# Side-chain changes in a minibinder for a Trm112 family protein

The target is a Trm112 family protein from the TACK group of archaea, possibly a single domain of it: MKYRLVDKLACPMCKHFPLQLIVIERTEYPERTLEEEKPLCELYCGYLGRDIGEDKNMPCEKCVKYEVKEGVLFCKNCGRWYPIIDEIAILLPDDLRKEKEDLAFLNKYKDKLPEEIVFEGKPFSLRKQS

The starting design is a 93-residue minibinder: NKELDERFGISIAVGLAKLGGKINDKVFKYLDKLLKNHNNDFVKNGVQDFVGYHLEKDKFTKKKKEKVMKIAEKYGVDTSNLDKKAEELLKLI

Predicted starting complex, target first:
Amino acid sequence: MKYRLVDKLACPMCKHFPLQLIVIERTEYPERTLEEEKPLCELYCGYLGRDIGEDKNMPCEKCVKYEVKEGVLFCKNCGRWYPIIDEIAILLPDDLRKEKEDLAFLNKYKDKLPEEIVFEGKPFSLRKQS
Amino acid sequence: NKELDERFGISIAVGLAKLGGKINDKVFKYLDKLLKNHNNDFVKNGVQDFVGYHLEKDKFTKKKKEKVMKIAEKYGVDTSNLDKKAEELLKLI
């Protein structure tokens, strides 16, 4: 997943923007160069994890060299989390989520993710509560 | 808020694009509910992007294509220029 995608996403359940990006692992592509005028993003810099204000001088030259390989997109408004697996954001609504796969992801990364996600996240968490 | 609705539509397209070949009756039920509850141009554009992407990837059987096109017709989702919509989504993901 490219960092710049975060600027184009809202929670598929509650429409909250921005989603919080949590990077567990990223892949570097040193050959990638900035091909567009910076800033690449309009409202939110997913690489720095902050709003784009008056200073438009974002580190887009560094940003384009990475993809998030493993991580989470987290909605602070509704408490839903969305895995990033093998550079792919799994941005599915509750009805299309698979509990067994979601719990396996949380078990794998429980020591690298906030307890708010691992034990209290929605739709599925490692706590047996609904 | 147009910017928020646009991002919501894009997020729907991105999430559904990653379903791979497993577009089933659960997905069609979700699309019907989504368009019923969020009948605006940005959500329609997100559904259009999803349809175009999976047509380009040849992920619809004849029966499934008929179902998705009926849902698109029911809610006024434009089904012209689907190749262009598929290209736009591919650039995001």
């Amino acid at each position: 997943m490219k960092y710049r995608l975060v600027d184009k996403l809202a929670c598929p359940m509650c429409k909250h923007f921005p989603l919080q990006l949590i990077v567990i692992e990223r892949t570097e592509y040193p050959e990638r160069t900035l091909e567009e005028e910076k800033p690449l993003c309009e409202l939110y810099c997913g690489y720095l994890g902050r709003d784009i204000g008056e200073d438009k001088n974002m580190p887009c030259e560094k940003c384009v060299k990475y993809e998030v390989k493993e991580g989470v997109l987290f909605c602070k408004n509704c408490g839903r989390w969305y895995p990033i697996i093998d550079e792919i954001a799994i941005l599915l609504p509750d009805d299309l989520r698979k509990e067994k796969e979601d719990l396996a992801f949380l078990n794998k990364y429980k020591d690298k993710l906030p307890e708010e996600i691992v034990f209290e996240g929605k739709p599925f968490s490692l706590r047996k509560q609904s | 808020n147009k910017e928020l609705d646009e991002r919501f539509g894009i997020s729907i397209a991105v999430g559904l694009a990653k379903l791979g070949g497993k577009i089933n009756d659960k997905v069609f039920k979700y699309l019907d509910k989504l368009l019923k509850n969020h009948n605006n141009d940005f959500v329609k554009n997100g559904v259009q992007d999803f349809v175009g992407y999976h047509l380009e990837k040849d992920k619809f059987t004849k029966k499934k294509k008929e179902k998705v096109m009926k849902i698109a017709e029911k809610y006024g989702v434009d089904t012209s220029n689907l190749d262009k919509k598929a290209e736009e989504l591919l650039k995001l993901i």

The site on the target consists mostly of loops. One stretch runs from L9 through A10 and P12 to K15 and F17, and another, largely hydrophobic, runs from I88 to P93. A further loop supplies E42 and L43, while helices contribute L5, D7, K8, D95 and L96. The binder faces this surface with its first two helices.

All the structures and binding outcomes here come from computation, and none has been measured. Each mutant is compared with the template, meaning the best design so far.

## K to E at position 26

This change is predicted to make the binder hold the target no differently, so the template keeps K26. The lysine, in helix 2, only grazes target D95 and L96. Glutamate forms a salt bridge with target K98, and binder K33 gains one with target D95. These pairs may earn little because exposed charges already interact well with water.

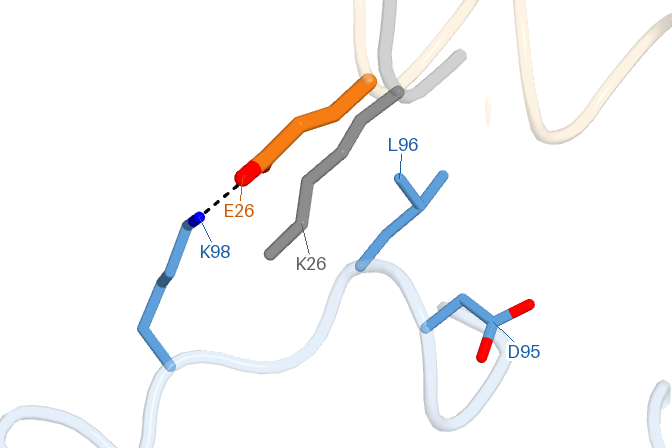
K to E at position 26 beside target D95, L96 and K98, with the old side chain in gray, the new one in orange and target residues in blue. In every panel, a dashed line is a polar contact in that particular model; the text counts only contacts that most of the models share.

## L to M at position 92

For methionine here, the model expects binding to hold steady. Binder L92, in helix 5, just brushes target L5, whereas the longer, more flexible methionine packs against it. That extra contact seems too peripheral to matter, and the template is unchanged.

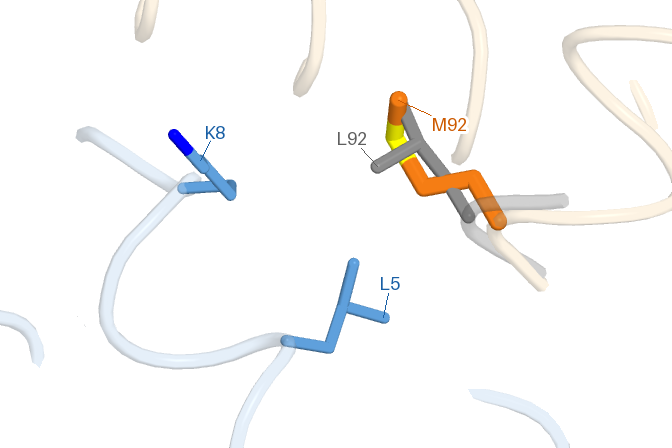
L to M at binder position 92, with target L5 and K8.

## K to L at position 59

This mutant is flagged in the predictions as probably tighter than the template. Position 59 lies in a binder loop, where neither lysine nor leucine keeps any steady contact with the target. The contacts don't explain the gain, though an effect on the binder's own fold is possible. L59 is carried forward in the new template.

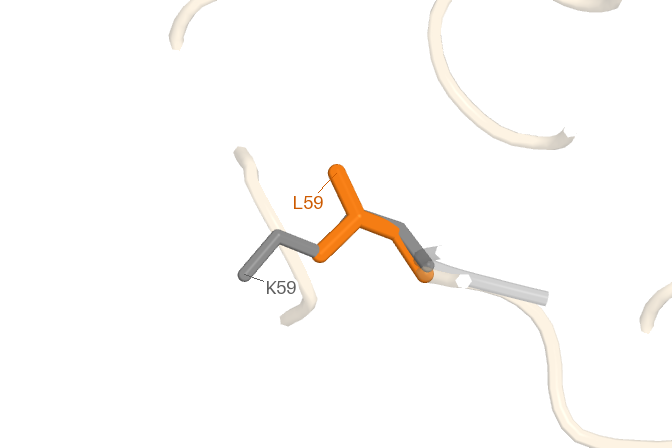
K to L at position 59, with no target residue close enough to draw.

## D to R at position 5

Arginine at this spot in helix 1 makes for worse predicted binding, and D5 stays. The aspartate forms a salt bridge with target K15, while arginine finds no lasting partner. Nearby packing shifts too: binder L4 moves from target K15 to F17, and target L9 loses its contact with binder R7 but gains one with binder V14. A positive side chain is probably a poor neighbor for the target's lysine.

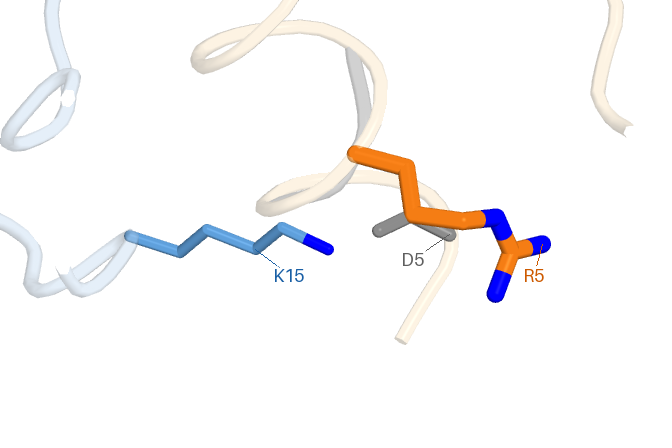
D to R at position 5, with target K15.

## G to Y at position 15

With tyrosine here, the model expects binding to fall sharply. Binder G15, in helix 1, lightly touches target L91 and L92, and the mutant cannot be placed on the target with any confidence. Glycine's lack of a side chain probably lets the helix lie close to this loop, leaving too little room for a large ring. The template keeps G15.

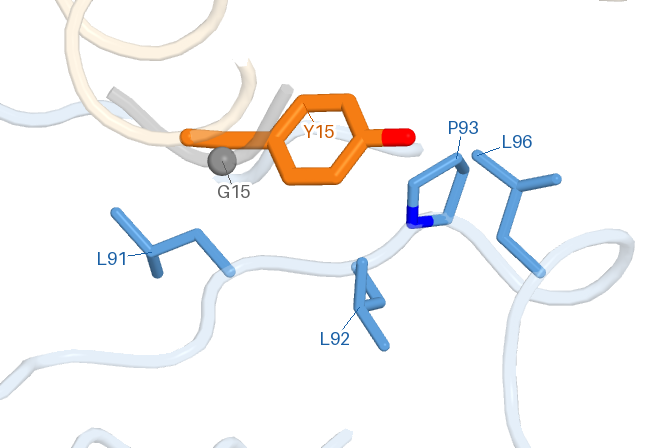
G to Y at position 15, with target L91, L92, P93 and L96.

## G to D at position 15

The aspartate mutant is computed to be probably far looser than the template, and it is set aside. Glycine's light contact with target L91 and L92 again gives way to a complex with no reliable arrangement. Aspartate is much smaller than tyrosine, but on top of any crowding it would likely pay to bury a charge against the leucines.

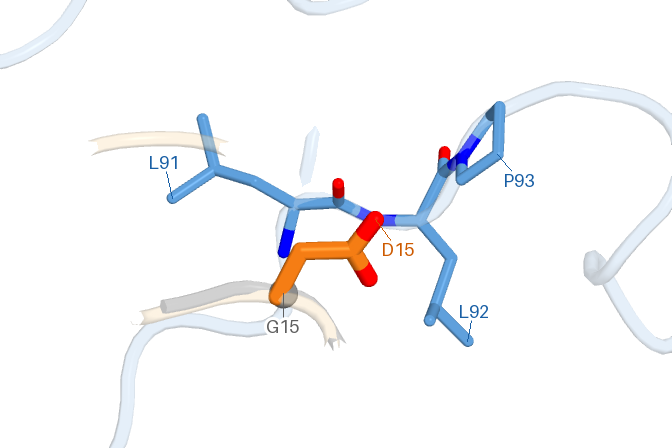
G to D at position 15, with target L91, L92 and P93.

## L to A at position 19

Shortening this side chain is predicted to make the binder hold the target less well. Binder L19, a helical turn beyond G15, rests against target L92, and alanine is too short to maintain the contact. The hydrophobic packing appears to be worth having, so L19 remains.

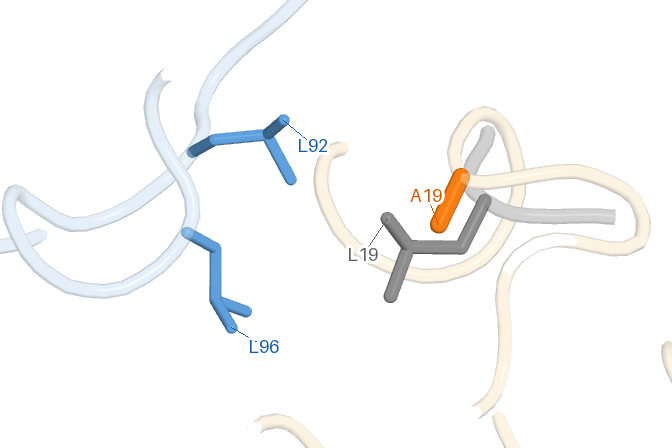
L to A at position 19, with target L92 and L96.

## K to Y at position 18

For this change in helix 1, the model expects binding to rise. Lysine packs only against target I88, while tyrosine spreads across I88, I90 and L92. A broad aromatic ring plausibly covers this hydrophobic patch better than a thin chain with a charged tip. Y18 joins L59 in the template.

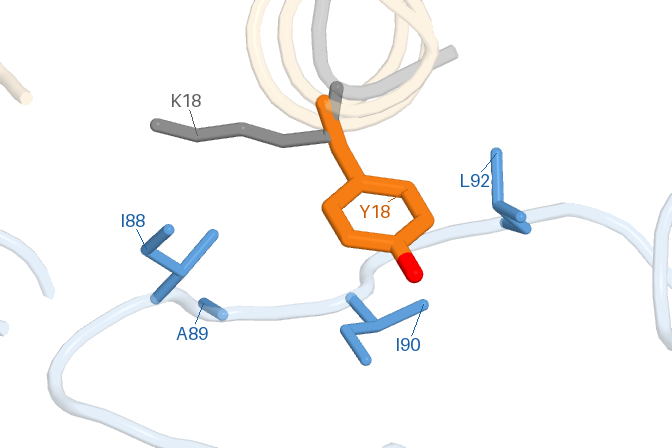
K to Y at position 18, with target I88, A89, I90 and L92.

## D to Q at position 5

Glutamine comes out of the model as probably indistinguishable from the template, which keeps D5. The salt bridge to target K15 becomes a hydrogen bond to the same residue. Taken with the arginine mutant, this suggests that position 5 needs a compatible polar partner for the lysine, and that a negative charge is optional.

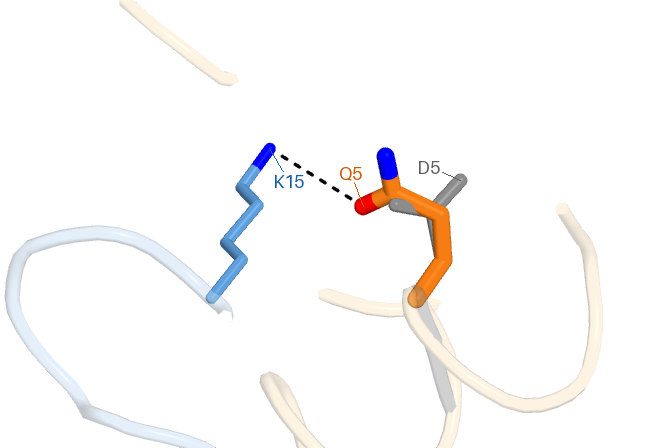
D to Q at position 5, with target K15.

## Q to E at position 48

This change weakens predicted binding, so Q48 stays. The position is in helix 3, and neither residue has a persistent contact with the target. Glutamate adds a negative charge with almost no change in shape, but the interface contacts don't show why that should hurt.

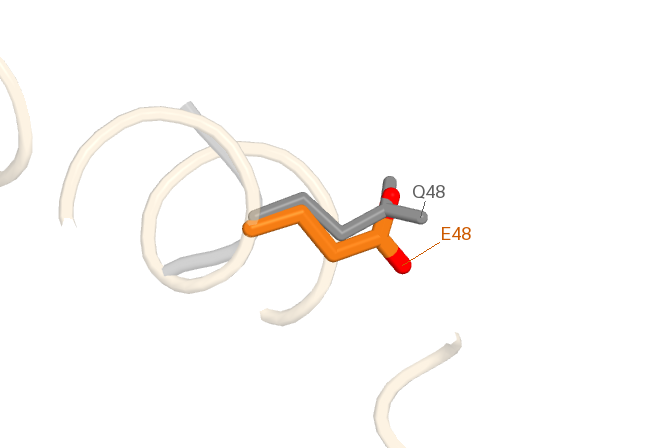
Q to E at position 48, with no target residue near enough to show.

## E to K at position 3

For this charge reversal, the model expects binding to stay level. Binder E3, near the start of helix 1, sits close to the like charge of target E42. Lysine packs against that glutamate and forms a salt bridge with it. As at position 26, an attractive new pair brings no clear benefit, perhaps because water screens charges here. The template keeps E3.

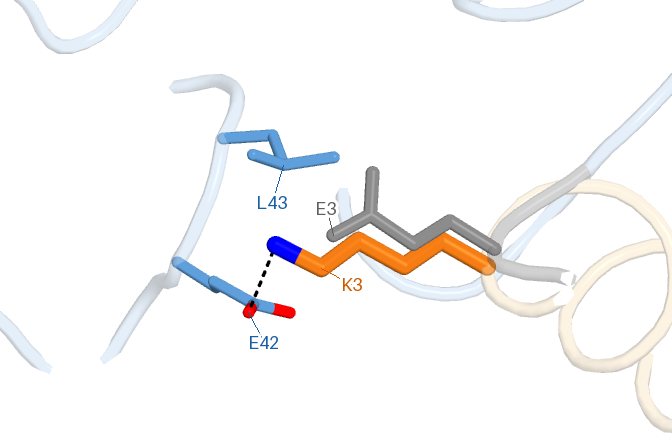
E to K at position 3, with target E42 and L43.

## L to V at position 4

The prediction marks this mutant as probably on a par with the template. Binder L4, in helix 1, lies against target K15 and F17, and the shorter valine reaches only K15. Touching F17 from this position seems dispensable, but with nothing gained, L4 is retained.

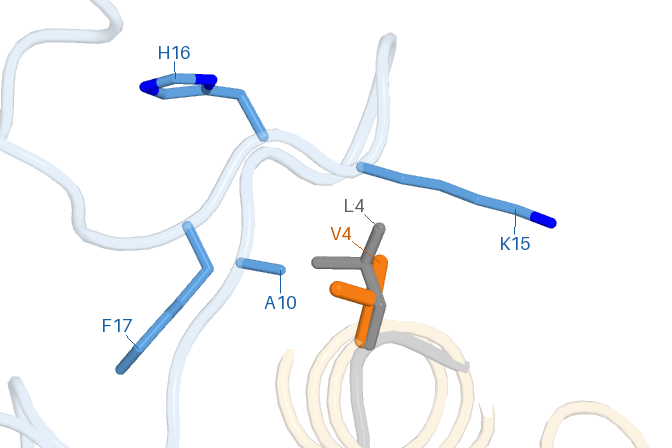
L to V at position 4, with target A10, K15, H16 and F17.

## L to M at position 92, on the current template

With Y18 and L59 now in place, methionine again makes no real difference to predicted binding. Binder L92 skims target L5 and K8, and this time methionine only skims L5. The result supports the idea that this position sits at the fringe of the interface, and the leucine stays.

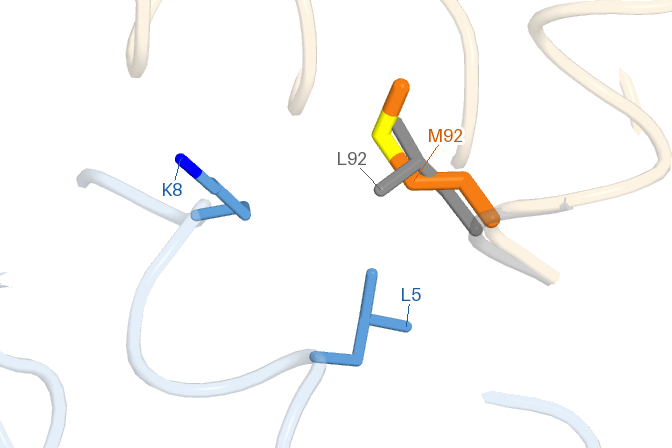
L to M at binder position 92, shown beside target L5 and K8.

## R to A at position 7

With alanine here, the model expects binding to drop. Binder R7, in helix 1, forms salt bridges with target D7 and E42 and a hydrogen bond to the backbone of D7. It also packs against target K8, despite their like charges, and against L9, A10, F17 and L43.

Alanine keeps only the contacts with target L9 and A10, and binder L4 slips off target K15. Arginine likely suits this spot because its long stem can pack while its charged tip reaches the acidic residues. R7 stays in the template.

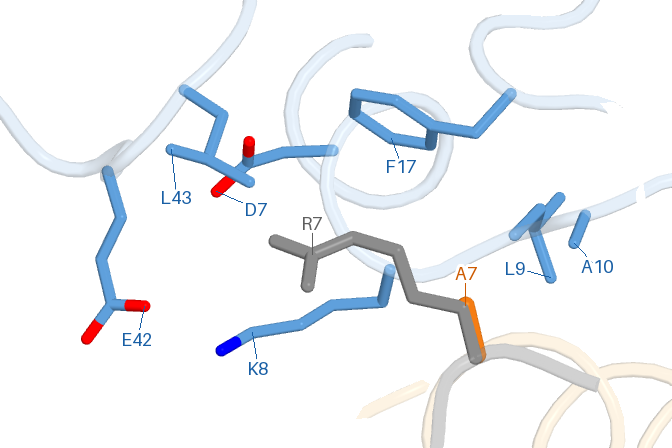
R to A at position 7, with target D7, K8, L9, A10, F17, E42 and L43.

## Y to R at position 30

The model flags this mutant as probably much looser than the template, so Y30 is kept. The tyrosine, in helix 2, lies against target P93 and L96. Arginine still reaches P93 and adds a salt bridge with target D95, but it gives up L96, and binder L4 loses its packing with target K15. The new charge pair apparently cannot replace an aromatic ring seated on proline and leucine.

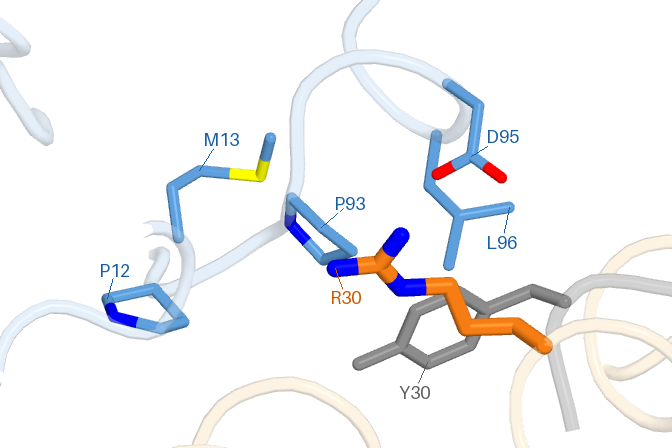
Y to R at position 30, with target P12, M13, P93, D95 and L96.

## F to I at position 8

Isoleucine is predicted to weaken the binder's hold, and it is not carried forward. Binder F8, in helix 1, packs against target P12 and K15, while isoleucine touches only K15. The salt bridge from binder D5 to target K15 also goes, as does the packing of binder R7 against target L9. A shorter, branched side chain may both miss the proline and unsettle its neighbors.

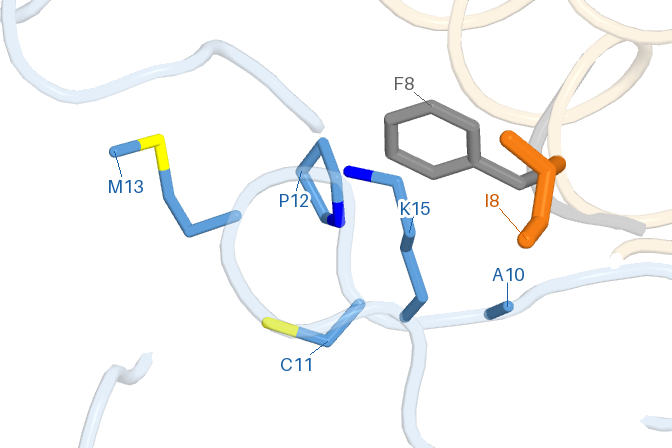
F to I at position 8, with target A10, C11, P12, M13 and K15.

## F to Y at position 8

For tyrosine, the model expects binding to hold. It meets target P12 and K15 just as phenylalanine does, and its hydroxyl brings no evident gain or cost. Set beside isoleucine, this points to the aromatic ring as the useful feature. The template keeps F8.

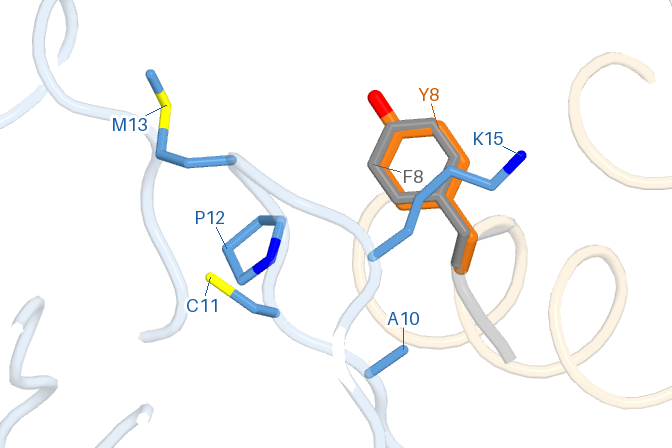
F to Y at position 8, with target A10, C11, P12, M13 and K15.

## G to L at position 15

In the predictions, leucine is probably looser than the template, so G15 remains. Where glycine only grazes target L91 and L92, leucine packs against L91 and P93. The penalty is milder than those seen for tyrosine and aspartate, perhaps because an aliphatic side chain matches this surface chemically. Its bulk may still keep the helix from settling close.

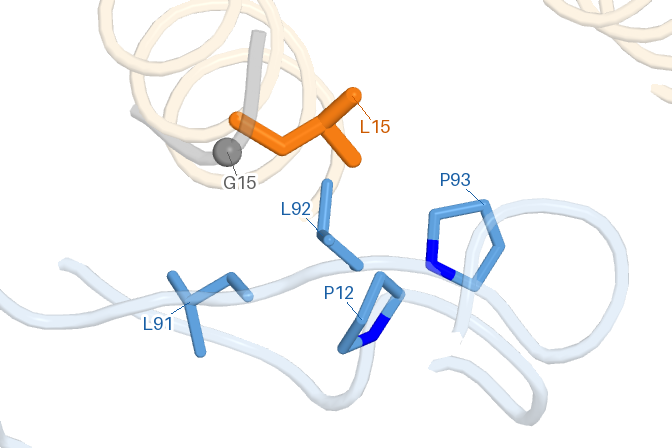
G to L at position 15, with target P12, L91, L92 and P93.

## D to M at position 49

This change in helix 3 improves predicted binding, and M49 enters the template. Neither aspartate nor methionine stays in contact with the target, and the only difference at the interface is that binder L4 no longer packs against target K15. That doesn't account for the gain, which may arise within the binder itself.

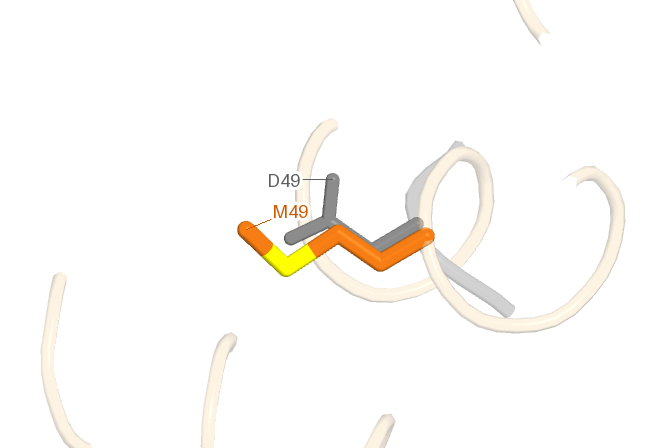
D to M at position 49, with no target residue close enough to appear.

## The final design

The best design combines K to Y at position 18, K to L at position 59 and D to M at position 49. It is predicted to bind far better than the starting design, and its interface is modelled with confidence.

Its sequence is: NKELDERFGISIAVGLAYLGGKINDKVFKYLDKLLKNHNNDFVKNGVQMFVGYHLEKDLFTKKKKEKVMKIAEKYGVDTSNLDKKAEELLKLI

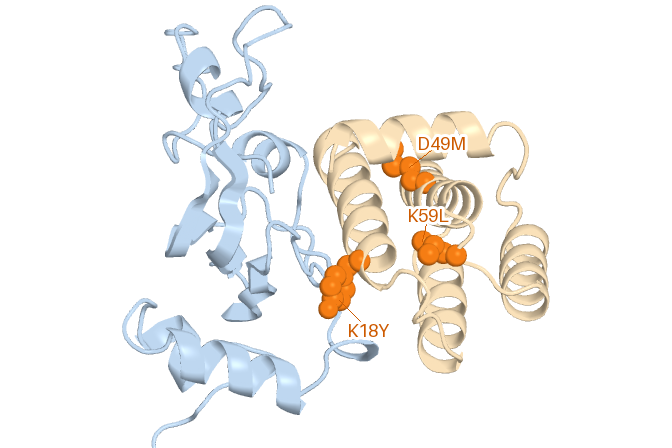
The whole final complex, with the target in pale blue, the binder in pale orange and the side chains that differ from the start as orange spheres.

## What this target wants from a binder

The predictions favor an interface carried by helix 1 and supported by helix 2. Early in helix 1, they favor arginine at position 7 to reach target D7 and E42, an aromatic ring at position 8 against target P12 and K15, and aspartate or glutamine at position 5 to partner that same lysine. Binder I10 also packs against target K8, S11 hydrogen-bonds to the backbone of target A10, and V27 in helix 2 meets target L96, though no mutant tests these positions.

Along the target's hydrophobic stretch, the preferred binder residues are tyrosine at position 18 over I88, I90 and L92, leucine at position 19 against L92, and tyrosine at position 30 on P93 and L96. Position 15 does best as glycine. Away from the interface, the predictions prefer binder M49 and L59, and glutamine over glutamate at position 48, for reasons the contacts don't reveal.

The largest predicted losses come from tyrosine or aspartate at position 15 and from arginine at position 30. Also disfavored are leucine at position 15, arginine at position 5, and smaller side chains at positions 7, 8 and 19. New salt bridges from positions 3 and 26 leave predicted binding about where it was, so the model gives more reason to cover this target's hydrophobic surface, without crowding it, than to add charge pairs around it.